Side-chain swaps in a nanobody directed at a Phocaeicola BACON domain

A tyrosine on one strand of the target, a BACON domain-containing protein from Phocaeicola, marked the site where the nanobody sat. All structures, and whether a swap strengthened, weakened or maintained binding, were computed rather than measured.

Target sequence: MDVSSSASWSGSASGFSRSGTTVTVAANGSTSSRNCTYTASYGGKSGHVTIHQDGKPADVITYGYIFTLGAVSGDDVVSTGGTVTYSVTSQKITYTNGSETSRSNIGWSASANVSWISAGTNSATVSENPTTSDRSGTITLTQNESGRKLSITVYQDRKVSVDIN

Starting nanobody: QVQLVESGGGLVQAGGSLRLSCAASGFTVSGATAAWYRQAPGKEREWVAAIIGKSDKLRYADSVKGRFTISRDNAKNTVYLQMNSLKPEDTAVYYCNVEYFDSRGSYENYWGQGTQVTVSA

Backbone model:
């Protein structure tokens, strides 16, 4: 005698559907696992079976970064000083399961390797060159989150003496 | 692909001369700003000379003024550094640097791998 077909079955849970000895399991839209326990009763005896279904995989979130310079102007500076201007694109791309789902602007910082350049995020101030020597300095832009760097070289003319008789 | 290849380094006695070359490929040096830098062991990389983009203005660090000459040959797509009256203090790895806007409107900064110059007393 097939006891499972003659038994009285009980039990239910969301996503599990029983017809006779067959259970149909719907896709689980939740990341949480779920169970359904079916209890069989026959002749005053009982048994159970528990069907386990995993949750769906969690989304995989990864990031990409864009850090580029556009226009740079004023980086060839007369001896009296000037302003260097630069346009920056600094973005973080969010990928969900490998596909881009968003991008946002993120911060960066600026520094210079010489005291005569005061670097800001979109412009730098270049002080007068009081010397008779041409000089060079470097502005470094750093994307804060990724640590990626961009650089701009600034060249400044020497002070030219005019000999007036 | 962009590539800068330096050559012409070597061992030379003090008072001697060397000519460094920086051959560019993947872009044209015409209108770009080109420079030479150098780095001695245990020291920071320092600027040596530059030829400014479209103006062709020449710039020199004070330590090399009158001894070194930067030039550019647009037909050969090459930047040069003529080094005369060399001193032991000029011993360093010399790097070519080029800055330019690429065809996509992005400001680019490229470096070569360097060439060793050693000046013996």
């Amino acid at each position: 005698m097939d006891v499972s077909s003659s038994a009285s079955w009980s039990g239910s849970a969301s996503g599990f559907s029983r017809s006779g000895t067959t259970v149909t399991v719907a896709a689980n839209g939740s990341t949480s696992s779920r169970n359904c326990t079916y209890t069989a009763s026959y002749g005053g005896k009982s048994g159970h079976v528990t069907i386990h279904q995993d949750g769906k995989p969690a989304d995989v979130i990864t990031y990409g970064y864009i850090f580029t310079l556009g226009a740079v102007s004023g980086d060839d500076v007369v001896s009296t000083g000037g302003t260097v201007t630069y346009s920056v694109t600094s973005q973080k791309i969010t990928y969900t399961n490998g596909s881009e789902t968003s991008r946002s602007n993120i911060g960066w910082s600026a520094s210079a390797n010489v005291s005569w350049i005061s670097a800001g995020t979109n412009s730098a101030t270049v002080s007068e060159n009081p010397t008779t020597s041409d000089r060079s300095g470097t502005i470094t832009l750093t994307q804060n989150e990724s640590g990626r760097k961009l650089s701009i070289t600034v060249y400044q003319d020497r002070k030219v003496s005019v000999d007036i008789n | 692909q962009v590539q800068l290849v330096e050559s012409g380094g070597g061992l030379v006695q003090a008072g001697g001369s060397l000519r460094l070359s920086c051959a560019a490929s993947g872009f044209t040096v015409s209108g770009a700003t080109a420079a030479w830098y150098r780095q001695a062991p245990g020291k920071e990389r320092e600027w040596v000379a530059a030829i400014i983009g479209k103006s062709d203005k020449l710039r020199y660090a004070d330590s090399v003024k009158g001894r070194f000459t930067i030039s550019r040959d647009n037909a050969k797509n090459t930047v040069y550094l003529q080094m005369n009256s060399l001193k032991p203090e000029d011993t360093a790895v010399y790097y070519c640097n080029v800055e330019y806007f690429d065809s996509r409107g992005s400001y680019e900064n490229y470096w070569g791998q360097g060439t060793q110059v050693t000046v013996s007393a």

Numbering is sequential along each chain and follows no antibody scheme. The tyrosine, target Y155, was initially surrounded by binder T33, W47, A50 and I52. Binder K57 and R59 reached aspartates in the target's loops, while CDR3 lay along the strands bearing target L69 to V72 and S151 to T153. Each design was made from, and compared with, the best so far, called the parent sequence.

Design 1. Computed for I52S: weaker binding to the target. In CDR2, I52 had rested against target D76 and Y155, and with serine the complex could not be modelled reliably. The small polar side chain probably removed useful cover from the tyrosine ring.

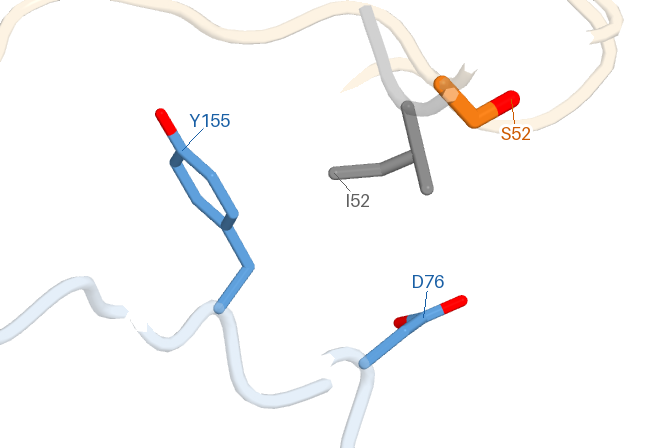
I52S laid onto the parent pose, with the old side chain gray, the new one orange and target D76 and Y155 blue. Dashes in these pictures mark polar contacts in a single prediction; the text goes by what most predictions agree on, which may be fewer bonds.

Design 2. With F101R, the binder was predicted to rank far above the parent sequence. In CDR3, phenylalanine had lain against target G70 and A71. Arginine instead formed a hydrogen bond to the backbone of target V72 and a salt bridge with D75, suggesting that this acidic edge suited a long, positive side chain. Binder Y37 also gained a hydrogen bond to target Y155, and binder Y107 a backbone pairing with target G70, although binder K57 and E99 lost contacts. F101R was carried forward.

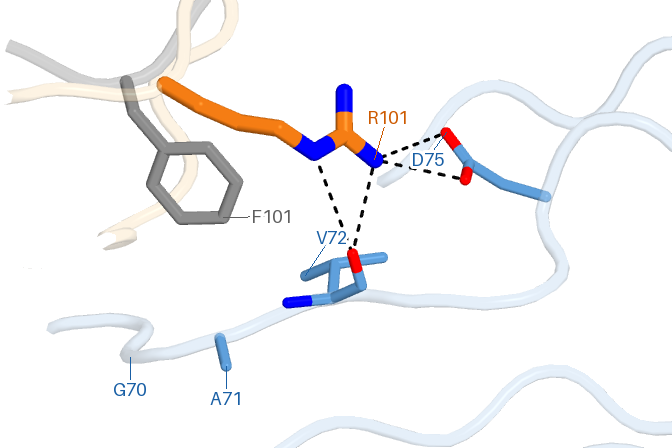
F101R with target G70, A71, V72 and D75.

Design 3. Were I52F adopted, the target was expected to be held far more weakly. Isoleucine had fitted against target D76 and Y155, whereas phenylalanine gave no dependable binding geometry. Both are hydrophobic, so the size and rigidity of the ring were the likelier problem.

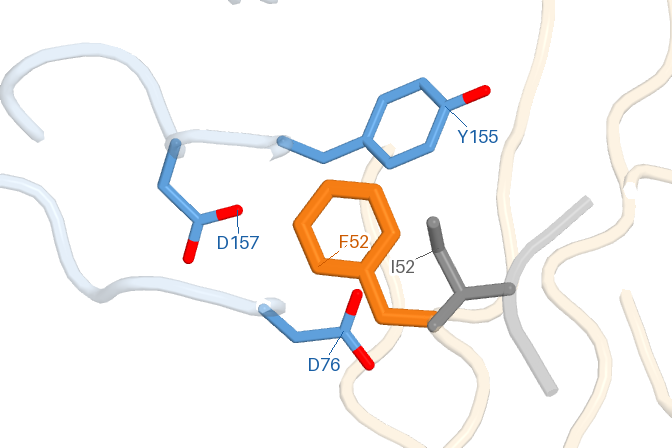
I52F with target D76, Y155 and D157.

Design 4. The prediction for Y107G, in summary, was a large setback. This CDR3 tyrosine had contacted target L69, V72 and I152 and hydrogen-bonded to the backbones of G70 and T153. The glycine variant could not be placed with confidence, plausibly because it lost the whole side chain and loosened the loop.

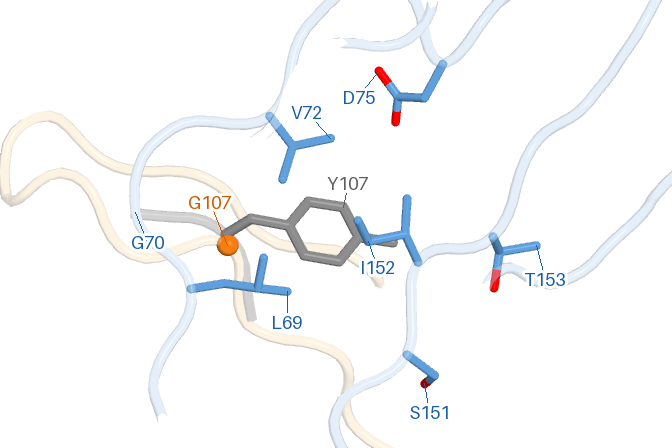
Y107G laid onto the parent pose, near target L69, G70, V72, I152 and T153.

Design 5. Much weaker binding was computed for R101E. Arginine had engaged target D75 and the V72 backbone, and no trustworthy complex emerged with glutamate. A carboxylate cannot donate that hydrogen bond and would presumably repel the aspartate.

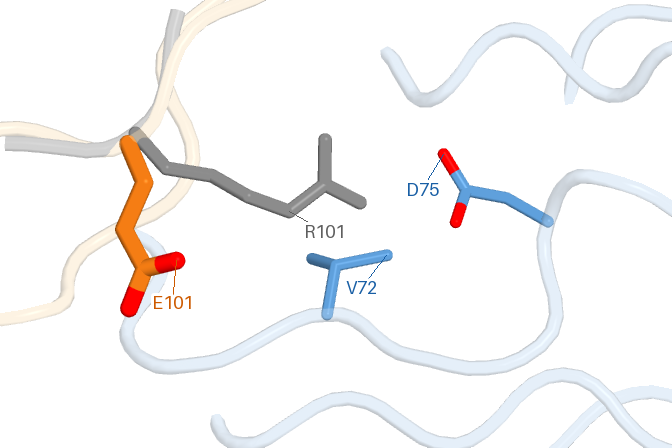
R101E laid onto the parent pose, beside target V72 and D75.

Design 6. With R59Y, the modelled binder ranked far below the parent sequence. In CDR2, R59 had formed salt bridges with target D76 and D157 and leaned on D134. The variant's placement was uncertain, but a neutral ring seemed a poor replacement for a positive charge among these aspartates.

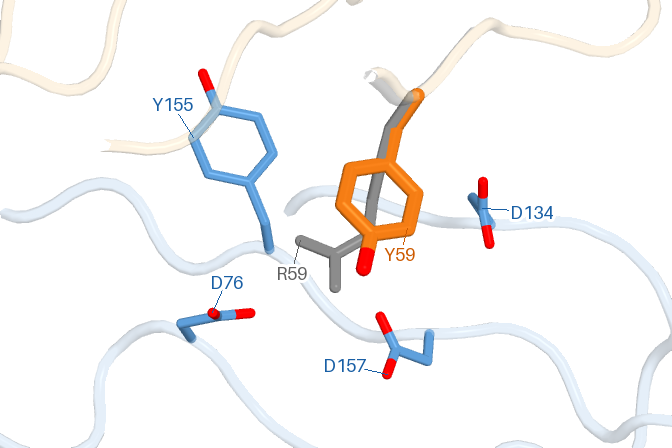
R59Y laid onto the parent pose, among target D76, D134, Y155 and D157.

Design 7. Adopting N109Q was predicted to tighten the hold on the target. This CDR3 asparagine had hydrogen-bonded to target T153. Glutamine kept that bond and added one to the backbone of target S151, probably because its extra methylene extended the amide's reach. Salt bridges also shifted, with binder K57 regaining target D76 and binder R59 exchanging it for target D134. N109Q joined F101R in the parent sequence.

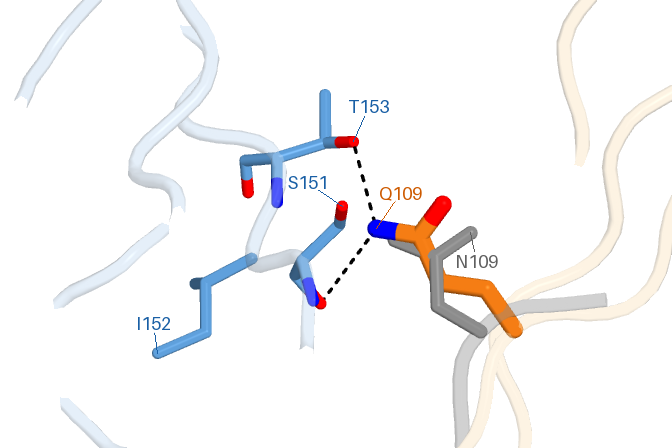
N109Q with target S151, I152 and T153.

Design 8. Y107F amounted to a large computed setback. Phenylalanine still lay against target L69 and V72, but lost the contact with I152 and the hydrogen bonds to the G70 and T153 backbones. The bond from binder Y37 to target Y155 also disappeared. Since only a hydroxyl was removed, that group appeared to hold the ring and its loop in position.

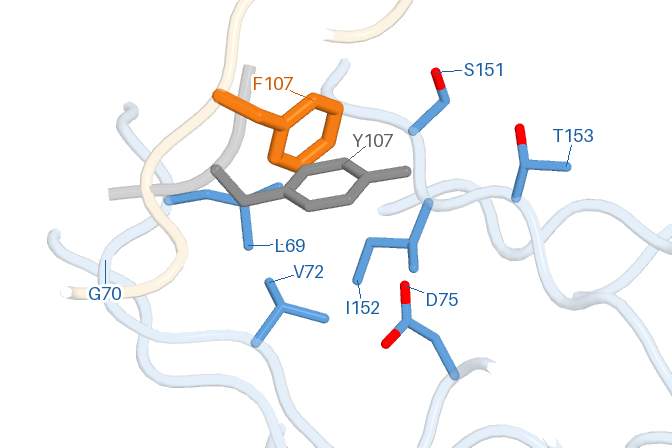
Y107F with target L69, G70, V72, I152 and T153.

Design 9. Computed for Q109S: much weaker binding to the target. Glutamine's hydrogen bonds to target S151 and T153 gave way to a marginal contact with S151. Serine was apparently too short to span the gap, and a new bond from binder E99 to target T153 did not compensate.

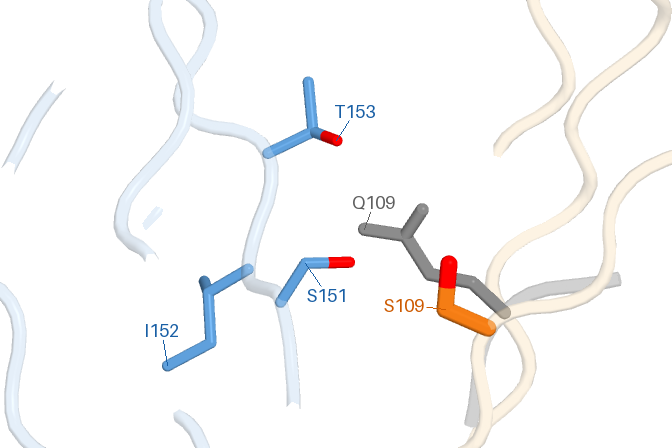
Q109S with target S151, I152 and T153.

Design 10. With L58N+R59K+S106I, the binder was predicted to rank alongside the parent sequence. Lysine at 59 kept the salt bridge to target D157 and traded the one with D134 for D76, suggesting that either basic residue could serve here. Position 58 in CDR2 only grazed target D134 before and after, as did position 106 in CDR3 with target L69 and G70. The individual effects were not separated, and none of the swaps was retained.

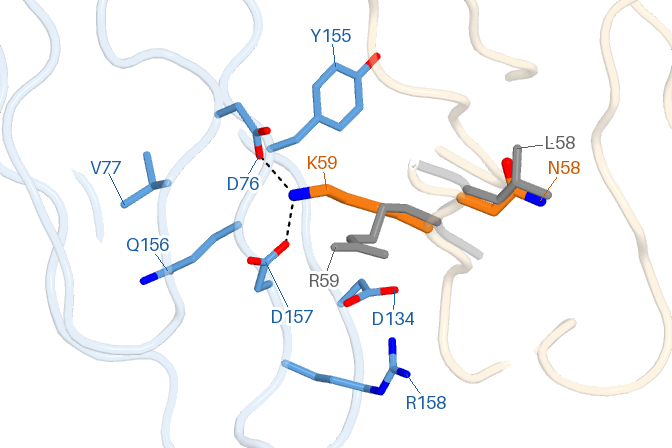
L58N+R59K with target D76, D134, Y155, D157 and R158.

Design 11. Were Q109E adopted, a far weaker hold on the target was expected. Glutamate still hydrogen-bonded to target S151 and T153, although the bond to the S151 backbone was gone. The contacts alone hardly explained so large a loss. Possible causes were the missing amide donor and an added negative charge facing an acidic site.

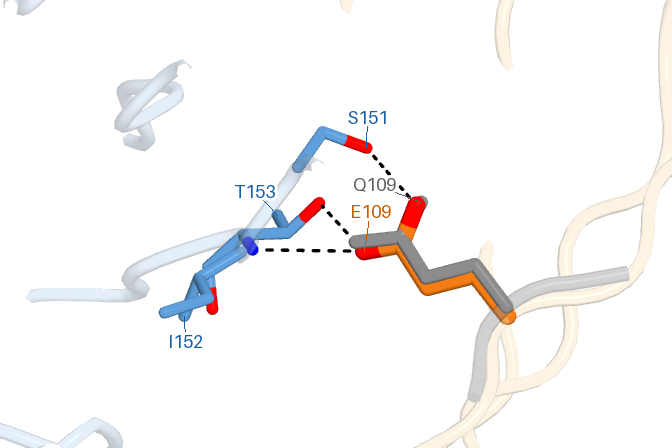
Q109E with target S151, I152 and T153.

Design 12. The computed verdict on K57R+S106H+Y107F was a large setback. Binder K57 in CDR2 had bridged target D76 and D157, while binder S106 had skimmed the strand that Y107 gripped. No reliable arrangement was found for the variant. Y107F had been very damaging alone and may have sufficed, leaving the other two swaps unjudged.

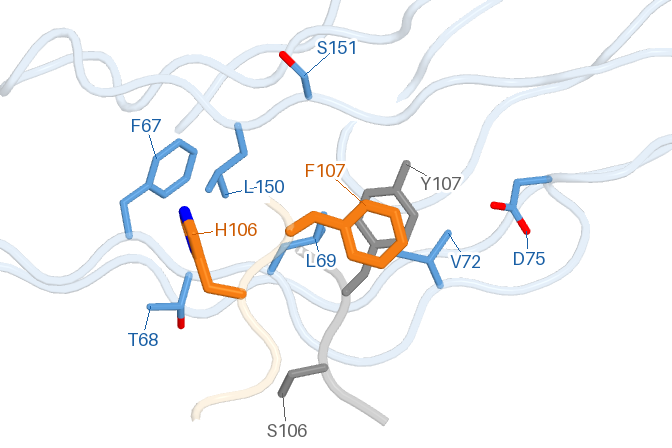
S106H+Y107F with target F67, T68, L69, V72 and S151.

Design 13. Essentially unaltered binding was computed for I52S, now made alongside the inherited R101 and Q109. Serine gave up isoleucine's contact with target Y155 and scarcely reached D76. Binder R59 took up contacts with both, while binder K57 lost its bridge to target D76. The contrast with design 1 suggested that a better-anchored CDR3 had made the isoleucine dispensable. The parent sequence stayed unchanged.

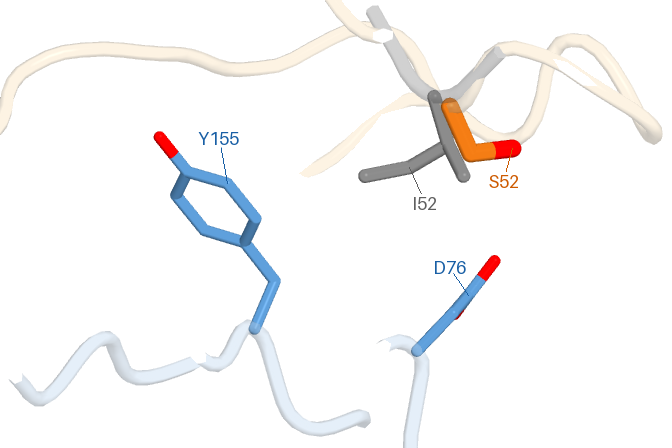
I52S with target D76 and Y155.

Design 14. With A35S, the binder was predicted to fall below the parent sequence. This CDR1 alanine had only brushed target Y155. Serine hydrogen-bonded to that tyrosine, as did binder E99, but binder Y37 lost its own bond to it. The new partners may have displaced a better arrangement, or failed to repay the cost of burying polar groups.

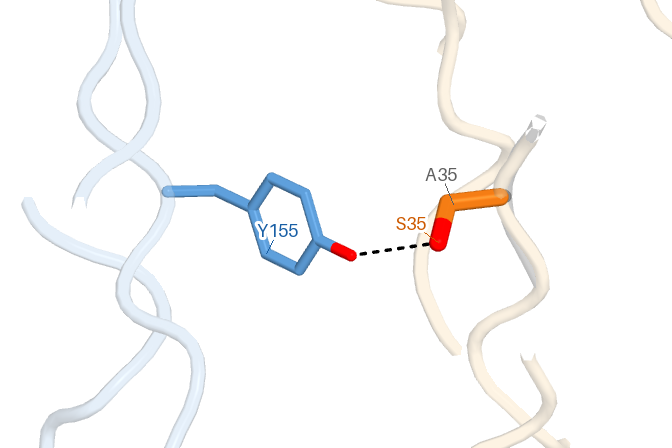
A35S with target Y155.

Design 15. Adopting I52W was expected to loosen the hold on the target greatly. Isoleucine's fit against target D76 and Y155 gave way to a complex too uncertain to interpret. Together with the phenylalanine result, this implied too little room for an aromatic side chain.

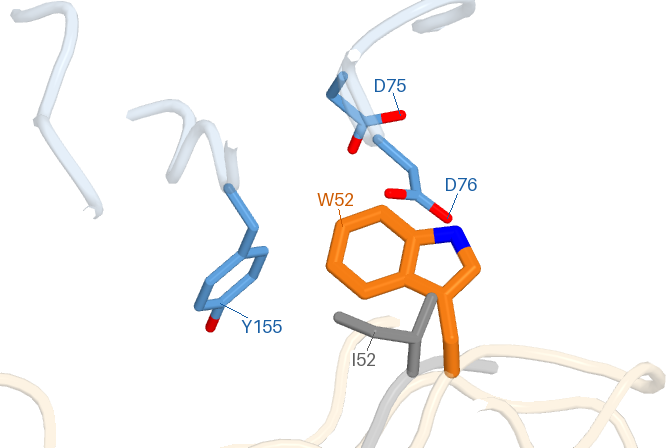
I52W with target D75, D76 and Y155.

Design 16. The prediction for I52S+E99Q+E108L, in summary, was an improvement. In CDR3, E99 had placed a negative charge near target D75, whereas glutamine removed that charge and hydrogen-bonded to the backbone of target T153. Position 108, also in CDR3, made no lasting target contact as either residue. Serine at 52 again withdrew from target Y155 as binder R59 moved in. Because I52S alone had been neutral, reduced negative charge was a plausible cause, but neither CDR3 swap was tested separately. All three were carried forward.

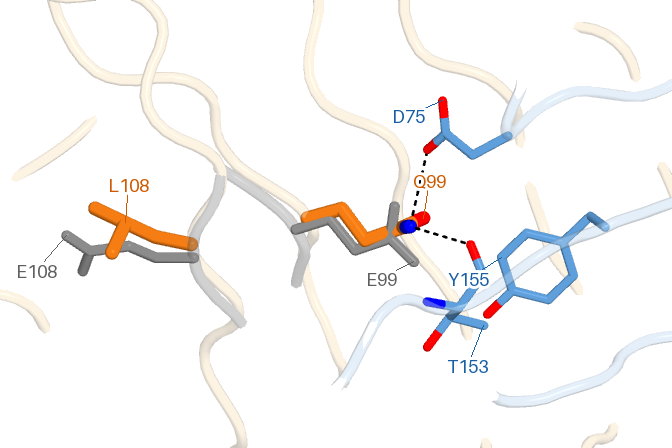
E99Q+E108L with target D75, T153 and Y155.

Design 17. Computed for R59S: much weaker binding to the target. Arginine had bridged target D76 and D157 while lying against D134, Y155 and Q156. Serine yielded no convincing complex, presumably because it offered neither the charge nor the reach.

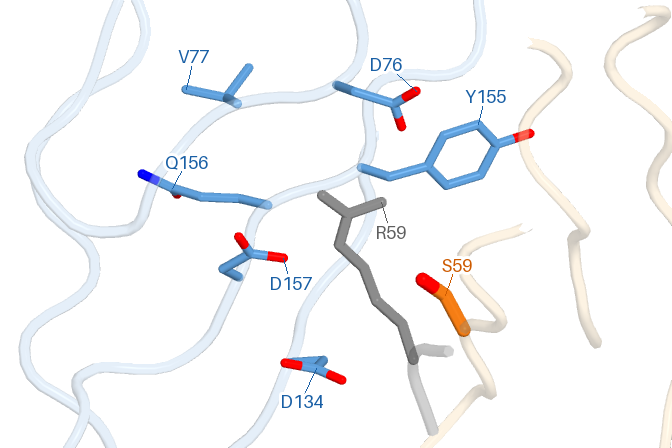
R59S with target D76, D134, Y155, Q156 and D157.

The best sequence overall was design 16, carrying I52S+E99Q+F101R+E108L+N109Q. It was predicted to bind far better than the starting nanobody, and its interface was modelled with confidence.

Final nanobody: QVQLVESGGGLVQAGGSLRLSCAASGFTVSGATAAWYRQAPGKEREWVAAISGKSDKLRYADSVKGRFTISRDNAKNTVYLQMNSLKPEDTAVYYCNVQYRDSRGSYLQYWGQGTQVTVSA

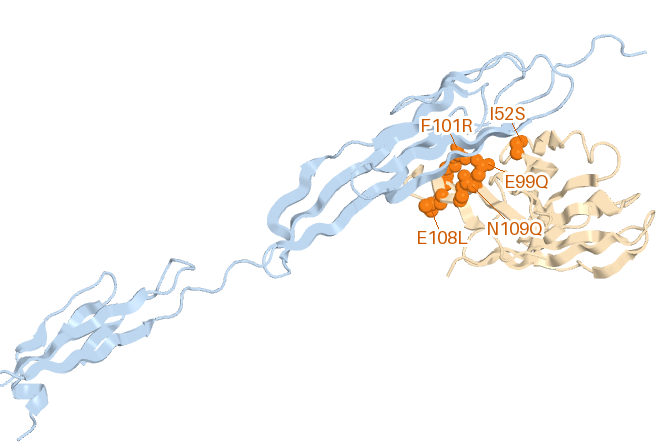
The final complex, with the target pale blue, the binder pale orange and side chains differing from the start as orange spheres.

Overall, the predictions favored a binder that met the target's aspartates with long, positive side chains and its strand backbones with well-placed hydrogen bonds. Binder position 101 was best served by arginine facing target D75. Position 59 called for a basic residue between target D76 and D157, with lysine tolerated in the one combination tried. Position 107 favored tyrosine, hydroxyl included, and position 109 favored glutamine, a neutral amide long enough to reach target S151 and T153. Around target Y155, binder T33, W47 and A50 supplied packing and Y37 a hydrogen bond, although these were never varied. Neutral residues at binder 99 and 108 were favored as part of a combined change.

The predictions argued against glutamate at binder 101 or 109, uncharged residues at 59, smaller side chains at 107 or 109, and serine at 35. They also disfavored aromatic bulk at 52, where serine was tolerated only after CDR3 had gained its new contacts.